The target is the anti-sigma-factor antagonist from Acidothermus.

Target sequence: MTTMTADSLGSVSTTVLADGIVVRLGGSLDAASLPELRAALLTERPEGRDDVLVDASRVTEVHERALAILVAAVSWAEQTGGRLQFAAMSPALAETARYFAVHDLLPLLPGPGGRAERAALTVAGDGC

Starting minibinder: MSEAIELYEEMLELVFEAIREGKVKNAKAARRLLELLRFLLVPGNDEESKRKMREFEKVLREIFGDEAERYIRTLRRIARAKEEEAR

Backbone model:
Amino acid sequence: MTTMTADSLGSVSTTVLADGIVVRLGGSLDAASLPELRAALLTERPEGRDDVLVDASRVTEVHERALAILVAAVSWAEQTGGRLQFAAMSPALAETARYFAVHDLLPLLPGPGGRAERAALTVAGDGC
Amino acid sequence: MSEAIELYEEMLELVFEAIREGKVKNAKAARRLLELLRFLLVPGNDEESKRKMREFEKVLREIFGDEAERYIRTLRRIARAKEEEAR
């Protein structure tokens, strides 16, 4: 039996863009991850960086306190004039959010009607 | 970070604990509670905020009965923090 030790330590990384930030989450978001999560998601942002895009496709586990930060961060972005959206959610995050009845409070980038659709509409021409 | 956001996070943790412990009977009630809680953070219409606060306390009592007081105490702290930030 080959046993592969997958170390699913939580990770938080931030990429700063001209008009926002991208936050990548991975692994197990537990008590050790909370300071990094708060720093990335619940801190005051420089002017002009109001939009937050979260890629949570590699999250393997979400503890309750990390989930609370994610939900609070959505409201914080709105309160500061921006918007936080998820580009992707892992099944683990989606299932946990559903269990705690907050899945509707975590905006996933939609096909139609989202910021991605708006960006597509501003691409030059009526391209195909 | 505003004090209201910190208290909102704390309230979310309390609600999640209640769900895990089976104190919230159904997802619809939990969803209603969380929607009301999020409303408290929107910069405010004083009259609508007062009406929503009373509705929120009512919903907390319906869900938690005699145990509602600790949640209501946290809720009132959020309202105070929000009023201070509006000054």
């Amino acid at each position: 039996m080959t046993t592969m030790t997958a170390d699913s330590l939580g990770s938080v990384s931030t990429t700063v863009l001209a008009d926002g930030i991208v936050v990548r989450l991975g692994g197990s978001l537990d008590a050790a991850s909370l300071p990094e999560l708060r720093a990335a998601l619940l801190t005051e942002r420089p002017e002009g960086r109001d939009d937050v895009l979260v890629d949570a496709s590699r999250v393997t586990e979400v503890h309750e306190r990390a989930l609370a930060i994610l939900v609070a961060a959505v409201s914080w972005a709105e309160q500061t004039g921006g918007r936080l959206q998820f580009a992707a959610m892992s099944p683990a995050l989606a299932e946990t959010a559903r269990y705690f009845a907050v899945h509707d409070l975590l905006p996933l980038l939609p096909g139609p009607g989202g910021r991605a659709e708006r960006a597509a509409l501003t691409v030059a021409g009526d391209g195909c | 970070m505003s004090e209201a956001i910190e208290l909102y996070e704390e309230m979310l943790e309390l609600v999640f604990e209640a769900i895990r412990e089976g104190k919230v009977k159904n997802a619809k009630a939990a969803r209603r509670l969380l929607e009301l809680l999020r409303f408290l953070l929107v910069p405010g219409n004083d009259e609508e905020s007062k009406r929503k606060m009373r509705e929120f306390e009512k919903v907390l009592r319906e869900i938690f009965g005699d145990e509602a007081e600790r949640y209501i105490r946290t809720l009132r702290r959020i309202a105070r923090a929000k009023e201070e930030e509006a000054r």

All structures and binding effects here are computed estimates that would need confirming at the bench.

## Design 1: Phe16 to Leu

Phe16, on the binder's first helix, sits against the target's Glu64, Leu67, Ala68, Phe100 and Val102. The Leu variant's affinity is estimated to be far lower than that of the starting design, which remains the baseline. No reliable binding pose emerges. Leucine is still hydrophobic, but is probably too small to span this mostly nonpolar patch.

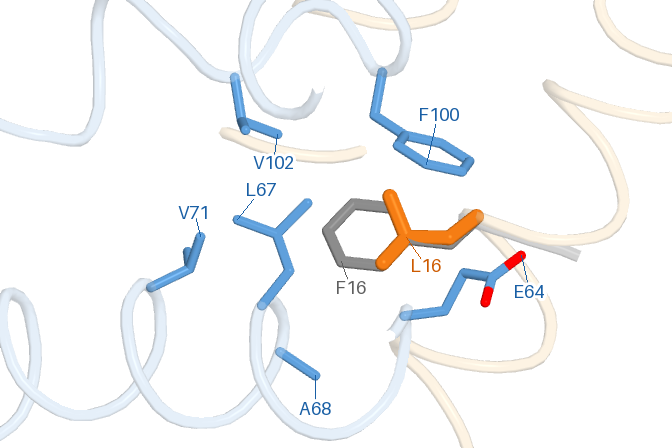
Phe16 to Leu, with the old side chain gray, the new one orange, and target residues including Leu67, Phe100 and Val102 blue. Each close-up shows one of several predicted models, with close polar atoms joined by dashes; the description keeps to bonds found in a majority of the models.

## Design 2: Ile19 to Val

The binder's Ile19, one turn further along, touches target Phe100. With Val here, predicted affinity decreases relative to the baseline. Val19 still reaches Phe100, but with one carbon fewer it likely covers less of the ring.

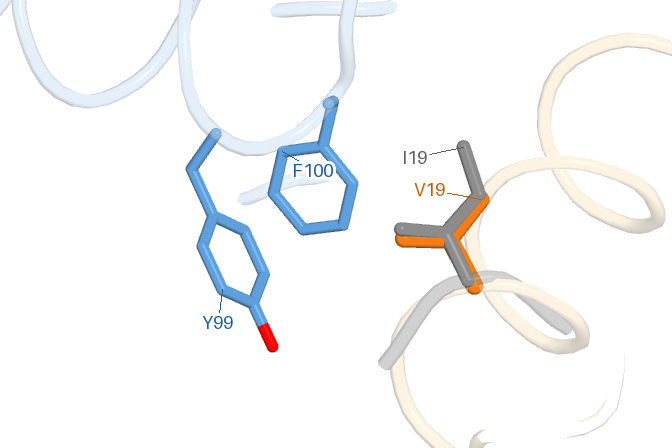
Ile19 to Val beside target Tyr99 and Phe100.

## Design 3: Phe16 to Val, Arg20 to Glu

Binder Phe16 fills the patch around target Phe100, while binder Arg20 leans on that ring and forms a salt bridge with target Glu64. If both substitutions are applied, binding is expected to drop sharply. The variant cannot be placed with confidence. Lost bulk and repulsion between Glu20 and Glu64 are both plausible causes.

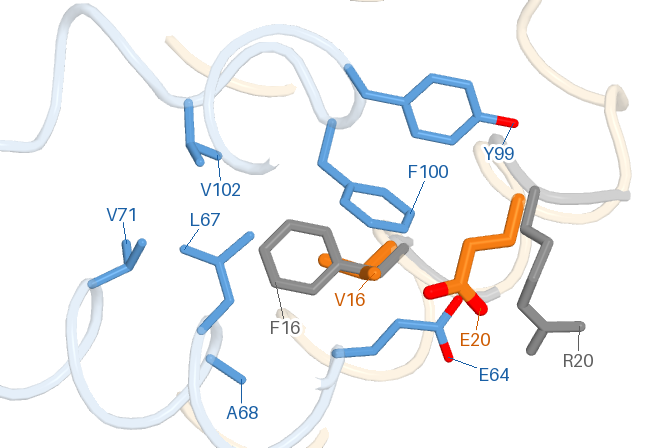
Phe16 to Val and Arg20 to Glu, overlaid on the earlier pose near target Glu64, Phe100 and Val102.

## Design 4: Ile5 to Leu, Phe16 to Leu

On the binder's first helix, Ile5 rests on target Trp76 and Phe16 on the Phe100 patch. The pair is estimated to diminish binding, and again the pose is uncertain. The drop is milder than with Leu16 alone, but there are no trustworthy contacts to explain why.

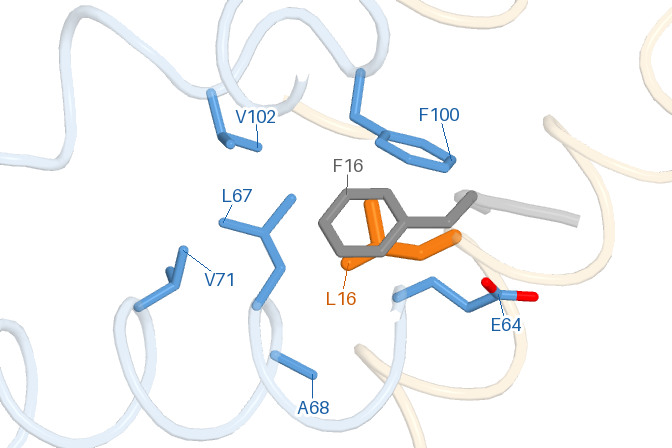
Phe16 to Leu among target Leu67, Ala68, Phe100 and Val102.

## Design 5: Leu34 to Phe, Leu41 to Arg

On the binder's second helix, Leu34 touches target Val102, and Leu41 only grazes target Ser75 and Gln79. This variant's affinity is estimated to be far higher than the baseline's, and both substitutions carry forward.

Phe34 now lies against target Asp104 and Leu105, while Arg41 contacts Ser75 and makes a backbone hydrogen bond with it. Binder Ile5 picks up target Ser75 and Gln79, and binder Ile19 picks up target Tyr99, although the salt bridge from binder Arg31 to Asp104 is lost. The larger ring and longer polar side chain may seat both helices better, but neither can be credited alone.

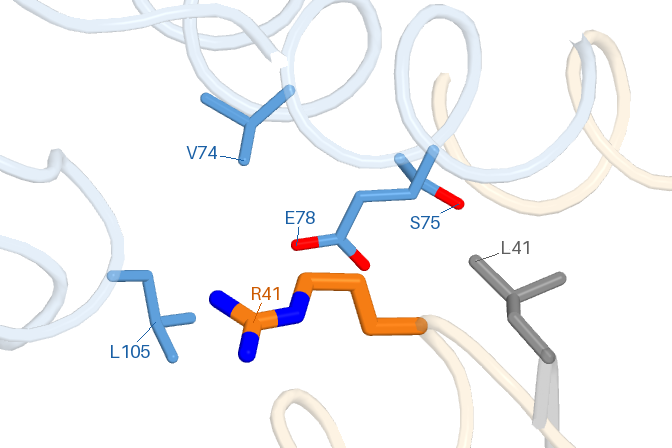
Leu41 to Arg near target Ser75 and Glu78, with the old binder overlaid on the new pose.

## Design 6: Arg20 to Lys, Leu37 to Asn

Binder Arg20 pairs with target Glu64, and Leu37, on the binder's second helix, brushes target Val102 and Leu105. After these substitutions, predicted affinity decreases steeply. Lys20 keeps the salt bridge and adds target Phe100, while Asn37 skims target Ser75 and Leu105. Binder Phe34 trades Asp104 for Val102, binder Arg38 loses Leu105, and binder Ile5 loses Gln79. A polar Asn in greasy surroundings may unsettle the second helix, though Lys20 could contribute too.

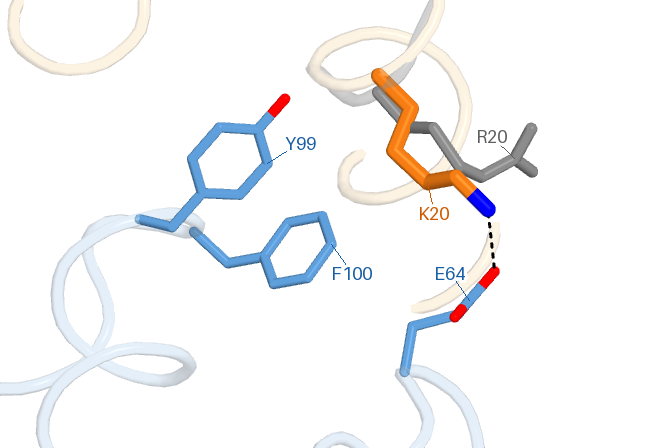
Arg20 to Lys beside target Glu64, Tyr99 and Phe100.

## Design 7: Ile5 to Met, Phe16 to Tyr

Binder Ile5 touches target Ser75, Trp76 and Gln79, and binder Phe16 occupies its nonpolar patch. With both replaced, binding is expected to go down. The binder docks differently: Met5 has no stable partner, and Tyr16 meets target Arg24 and hydrogen-bonds to target Asp55. The original patch may have no room or partner for a hydroxyl.

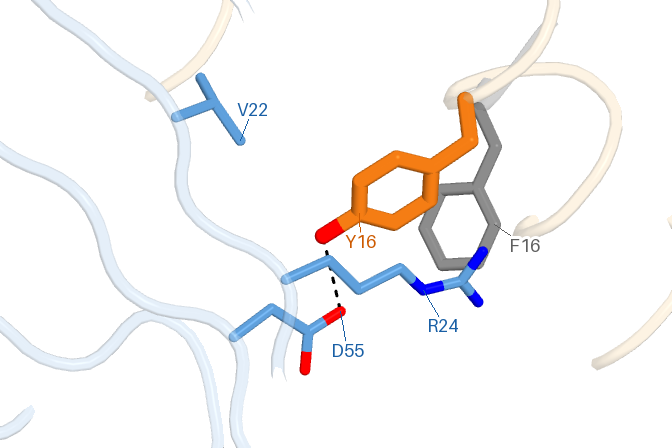
Phe16 to Tyr near target Val22, Arg24 and Asp55, with the old binder overlaid on the new pose.

## Design 8: Leu12 to Phe

Leu12, midway along the binder's first helix, nestles against target Ala68, Val71 and Ala72. Modelling suggests that Phe here weakens binding. The pose changes, putting Phe12 against target Asp55 and Ala88. The small alanines probably let the helices approach so closely that a ring cannot fit between them.

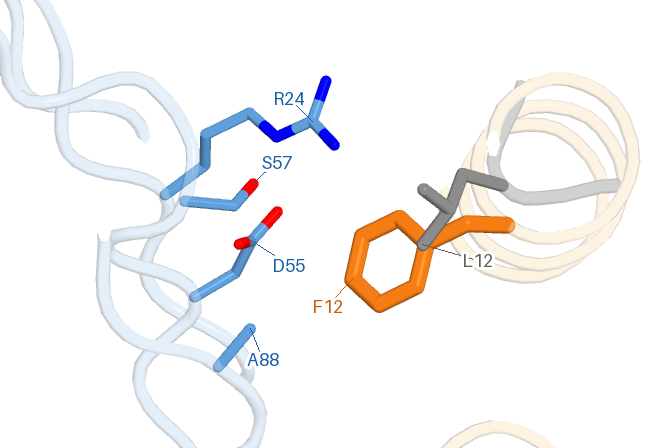
Leu12 to Phe near target Asp55 and Ala88, with the old binder overlaid on the new pose.

## Design 9: Met1 to Pro

The binder's N-terminal Met1 touches target Leu42 and Trp76. The Pro variant's estimated affinity is higher, making it the new baseline. Pro1 keeps the same partners and binder Ile5 loses target Gln79, so the contacts do not explain the gain. Proline's rigidity may help order the start of the helix.

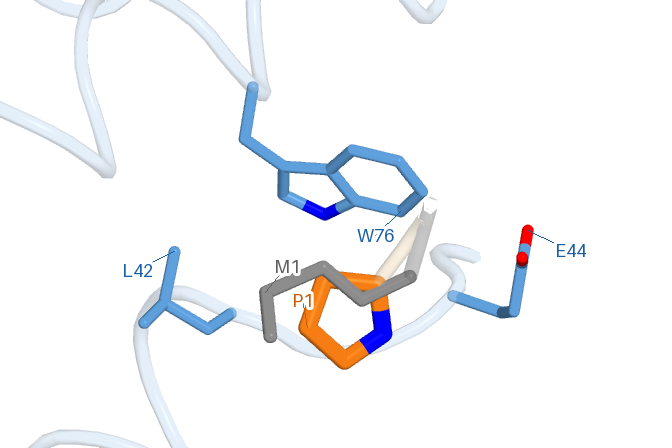
Met1 to Pro beside target Leu42, Glu44 and Trp76.

## Design 10: Leu12 to Asn

Binder Leu12 still covers target Ala68, Val71 and Ala72. With Asn in its place, computed affinity decreases greatly. The binder relocates, leaving Asn12 in only faint contact with target Arg24, Asp55 and Ser57. Asn is close to Leu in size, so the likely problem is burying an amide against nonpolar side chains.

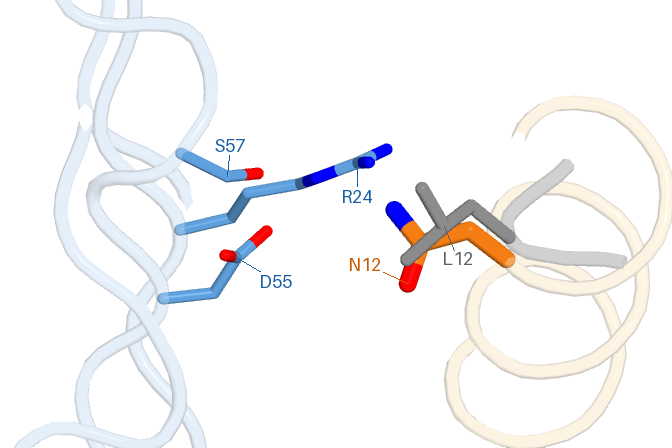
Leu12 to Asn near target Arg24, Asp55 and Ser57, with the old binder overlaid on the new pose.

## Design 11: Phe16 to Leu, Glu35 to Lys

Binder Phe16 sits in the Phe100 patch, whereas Glu35, on the binder's second helix, has no consistent target contact. If both are substituted, binding is predicted to fall a long way. In an altered pose, Leu16 lies on target Arg65 and Ile69, and Lys35 just reaches target Leu105. Design 1 suggests that losing the ring is enough to explain this.

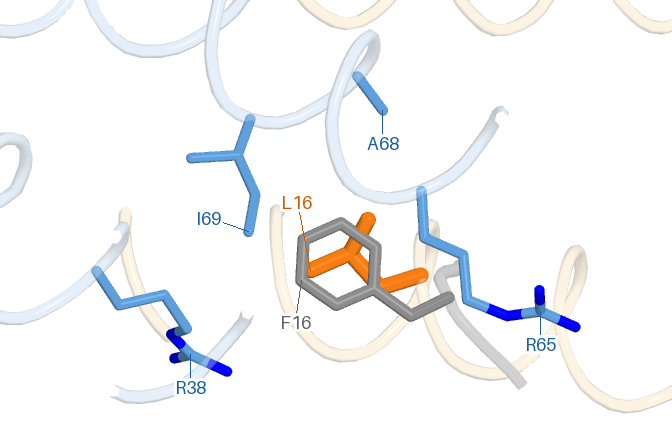
Phe16 to Leu near target Arg65 and Ile69, with the old binder overlaid on the new pose.

## Design 12: Ile5 to Ala, Arg38 to Leu

Binder Ile5 rests on target Ser75 and Trp76, and the binder's Arg38, on its second helix, lies against target Leu105. The pair is estimated to diminish binding severely, with no dependable pose. Both side chains get shorter, which may strip packing from both helices, but their effects cannot be separated.

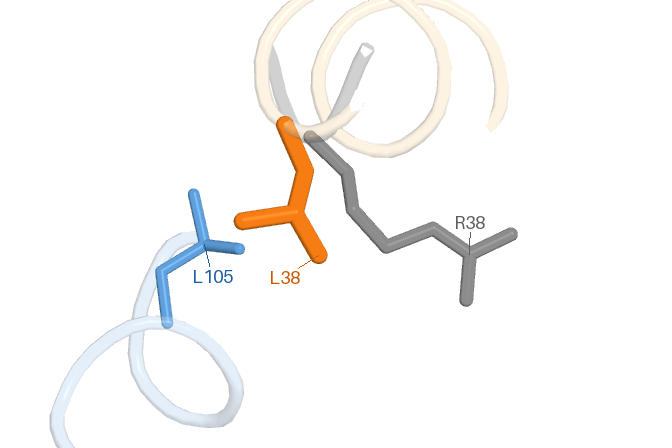
Binder Arg38 to Leu near target Leu105, overlaid on the earlier pose.

## Design 13: Phe56 to Leu

Phe56, on the binder's third helix, makes no lasting contact with the target. The Leu variant's affinity is estimated to be lower than the baseline's. Leu56 also stays off the interface, yet binder Leu12 loses target Ala72 and binder Phe34 gains target Ala101. Phe56 may support the binding helices from behind.

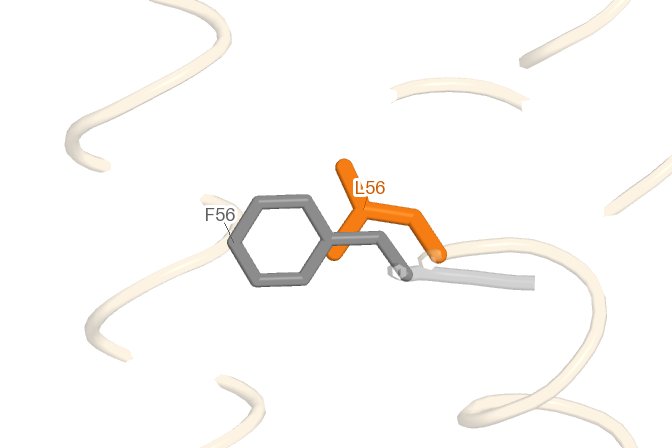
Phe56 to Leu, with no target residue close enough to draw.

## Design 14: Tyr8 to Arg

Tyr8, on the binder's first helix, lies across target Val71, Ala72 and Ser75. Following the change to Arg, predicted affinity decreases sharply. The binder adopts another pose, in which Arg8 finds no steady partner. A flexible, charged side chain is probably a poor replacement for a flat ring on this uncharged surface.

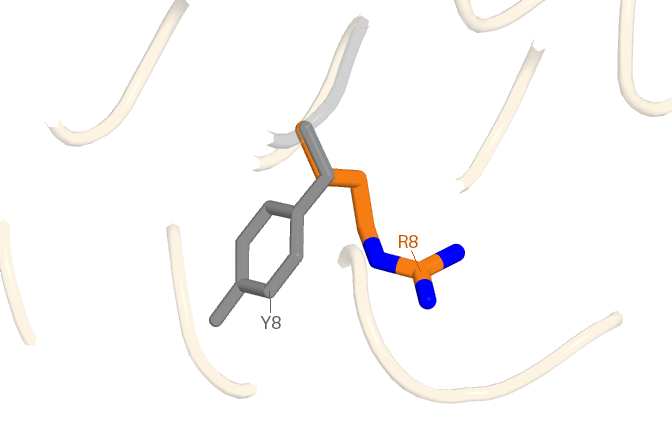
Tyr8 to Arg, with the old binder overlaid on the new pose and no target residue close enough to draw.

## Design 15: Ile5 to Phe, Phe16 to Leu

Binder Ile5 contacts target Ser75 and Trp76, and binder Phe16 spans target Glu64, Leu67, Ala68, Phe100 and Val102. With both substitutions, binding is expected to go far down.

Phe5 adds target Leu42, Ala72 and Gln79, but Leu16 keeps only Ala68 and Phe100. Among other shifts, binder Pro1 loses Leu42, binder Ser2 loses its hydrogen bond to Gln79, and binder Tyr8 gives up target Val71 while gaining a hydrogen bond to Ser75. Extra bulk at position 5 apparently cannot make up for the ring at 16, and may crowd its neighbors.

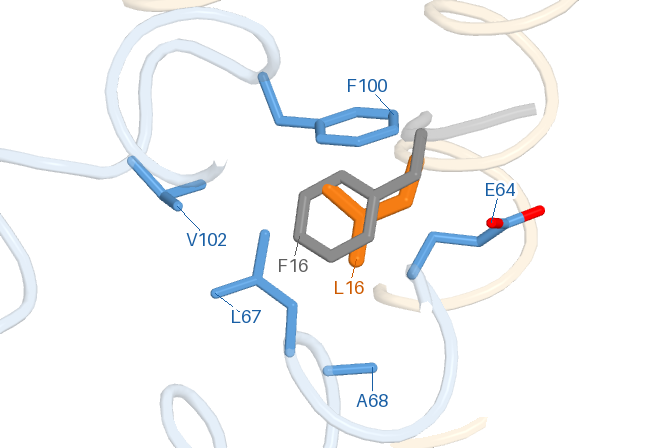
Phe16 to Leu among target Glu64, Leu67, Ala68, Phe100 and Val102.

## Design 16: Leu12 to Phe

This substitution returns on the Pro1 baseline, where binder Leu12 again touches target Ala68, Val71 and Ala72. It is estimated to weaken binding greatly. As in design 8, Phe12 ends up on target Asp55 and Ala88 in a different pose, consistent with a ring being too bulky for the original site.

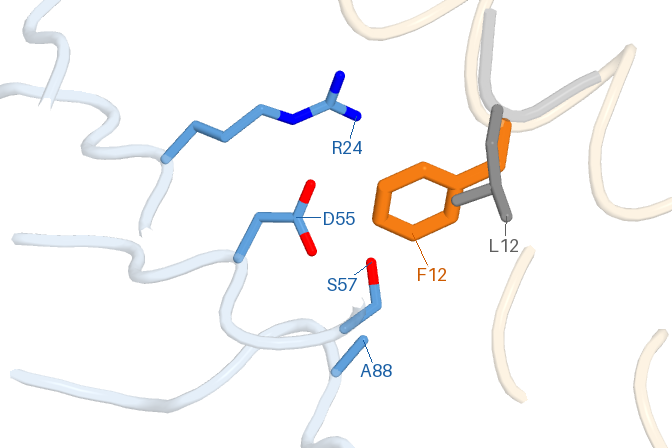
Leu12 to Phe near target Arg24, Asp55 and Ala88, with the old binder overlaid on the new pose.

## Design 17: Glu9 to Leu, Arg41 to Leu

Binder Glu9 touches target Ala68 and forms a salt bridge with the target's Arg38. Binder Arg41 hydrogen-bonds with target Ser75 and, in this baseline, pairs with target Glu78. The variant's estimated affinity is lower than the baseline's.

Leu9 lies on target Ala68, Ile69 and Ala72, and Leu41 still touches Ser75, but their polar links are gone. Binder Glu6 takes over the bridge to target Arg38 and binder Phe34 gains packing, while binder Pro1, Ser2 and Ile5 lose contacts. The added hydrophobic contact seemingly does not repay those losses.

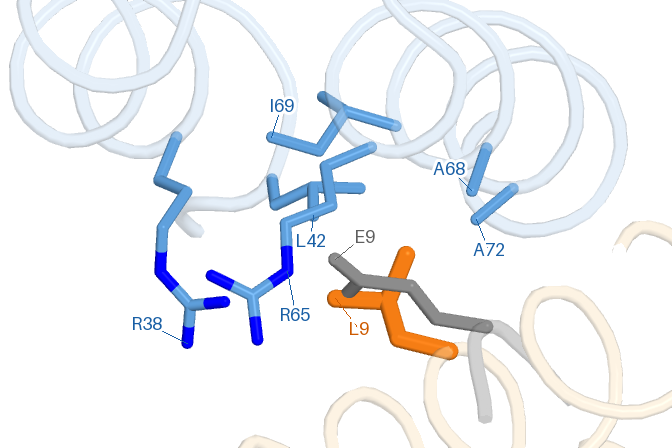
Glu9 to Leu beside target Arg38, Ala68, Ile69 and Ala72.

## What the predictions favor

The best overall is design 9, which carries Met1 to Pro, Leu34 to Phe and Leu41 to Arg. It is predicted to bind far better than the start, with a confidently modelled interface.

Final sequence: PSEAIELYEEMLELVFEAIREGKVKNAKAARRLFELLRFLRVPGNDEESKRKMREFEKVLREIFGDEAERYIRTLRRIARAKEEEAR

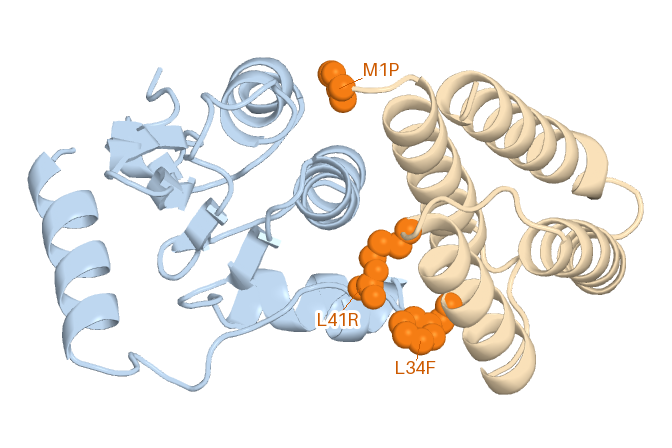
The final complex, with the target pale blue, the binder pale orange, and side chains that differ from the start as orange spheres.

The predictions favor a closely fitted hydrophobic stripe on the binder's first helix. That means Phe at 16 for the patch around target Leu67, Phe100 and Val102, a medium aliphatic Leu at 12 over target Ala68, Val71 and Ala72, and the Tyr ring at 8 beside it. Ile5 and Ile19 cover the target's aromatic residues at either end, and Pro is preferred to Met at the N-terminus.

On the second helix, the favored pair is an aromatic Phe34 against target Leu105 and a long, cationic Arg41 by target Ser75 and Glu78. Binder Glu9 and Arg20 complement target Arg38 and Glu64, though neither is tested alone.

The predictions argue against replacing Phe16, putting a ring or an amide at 12, placing Arg at 8, or trimming Ile19. Even Phe56, away from the interface, appears worth keeping.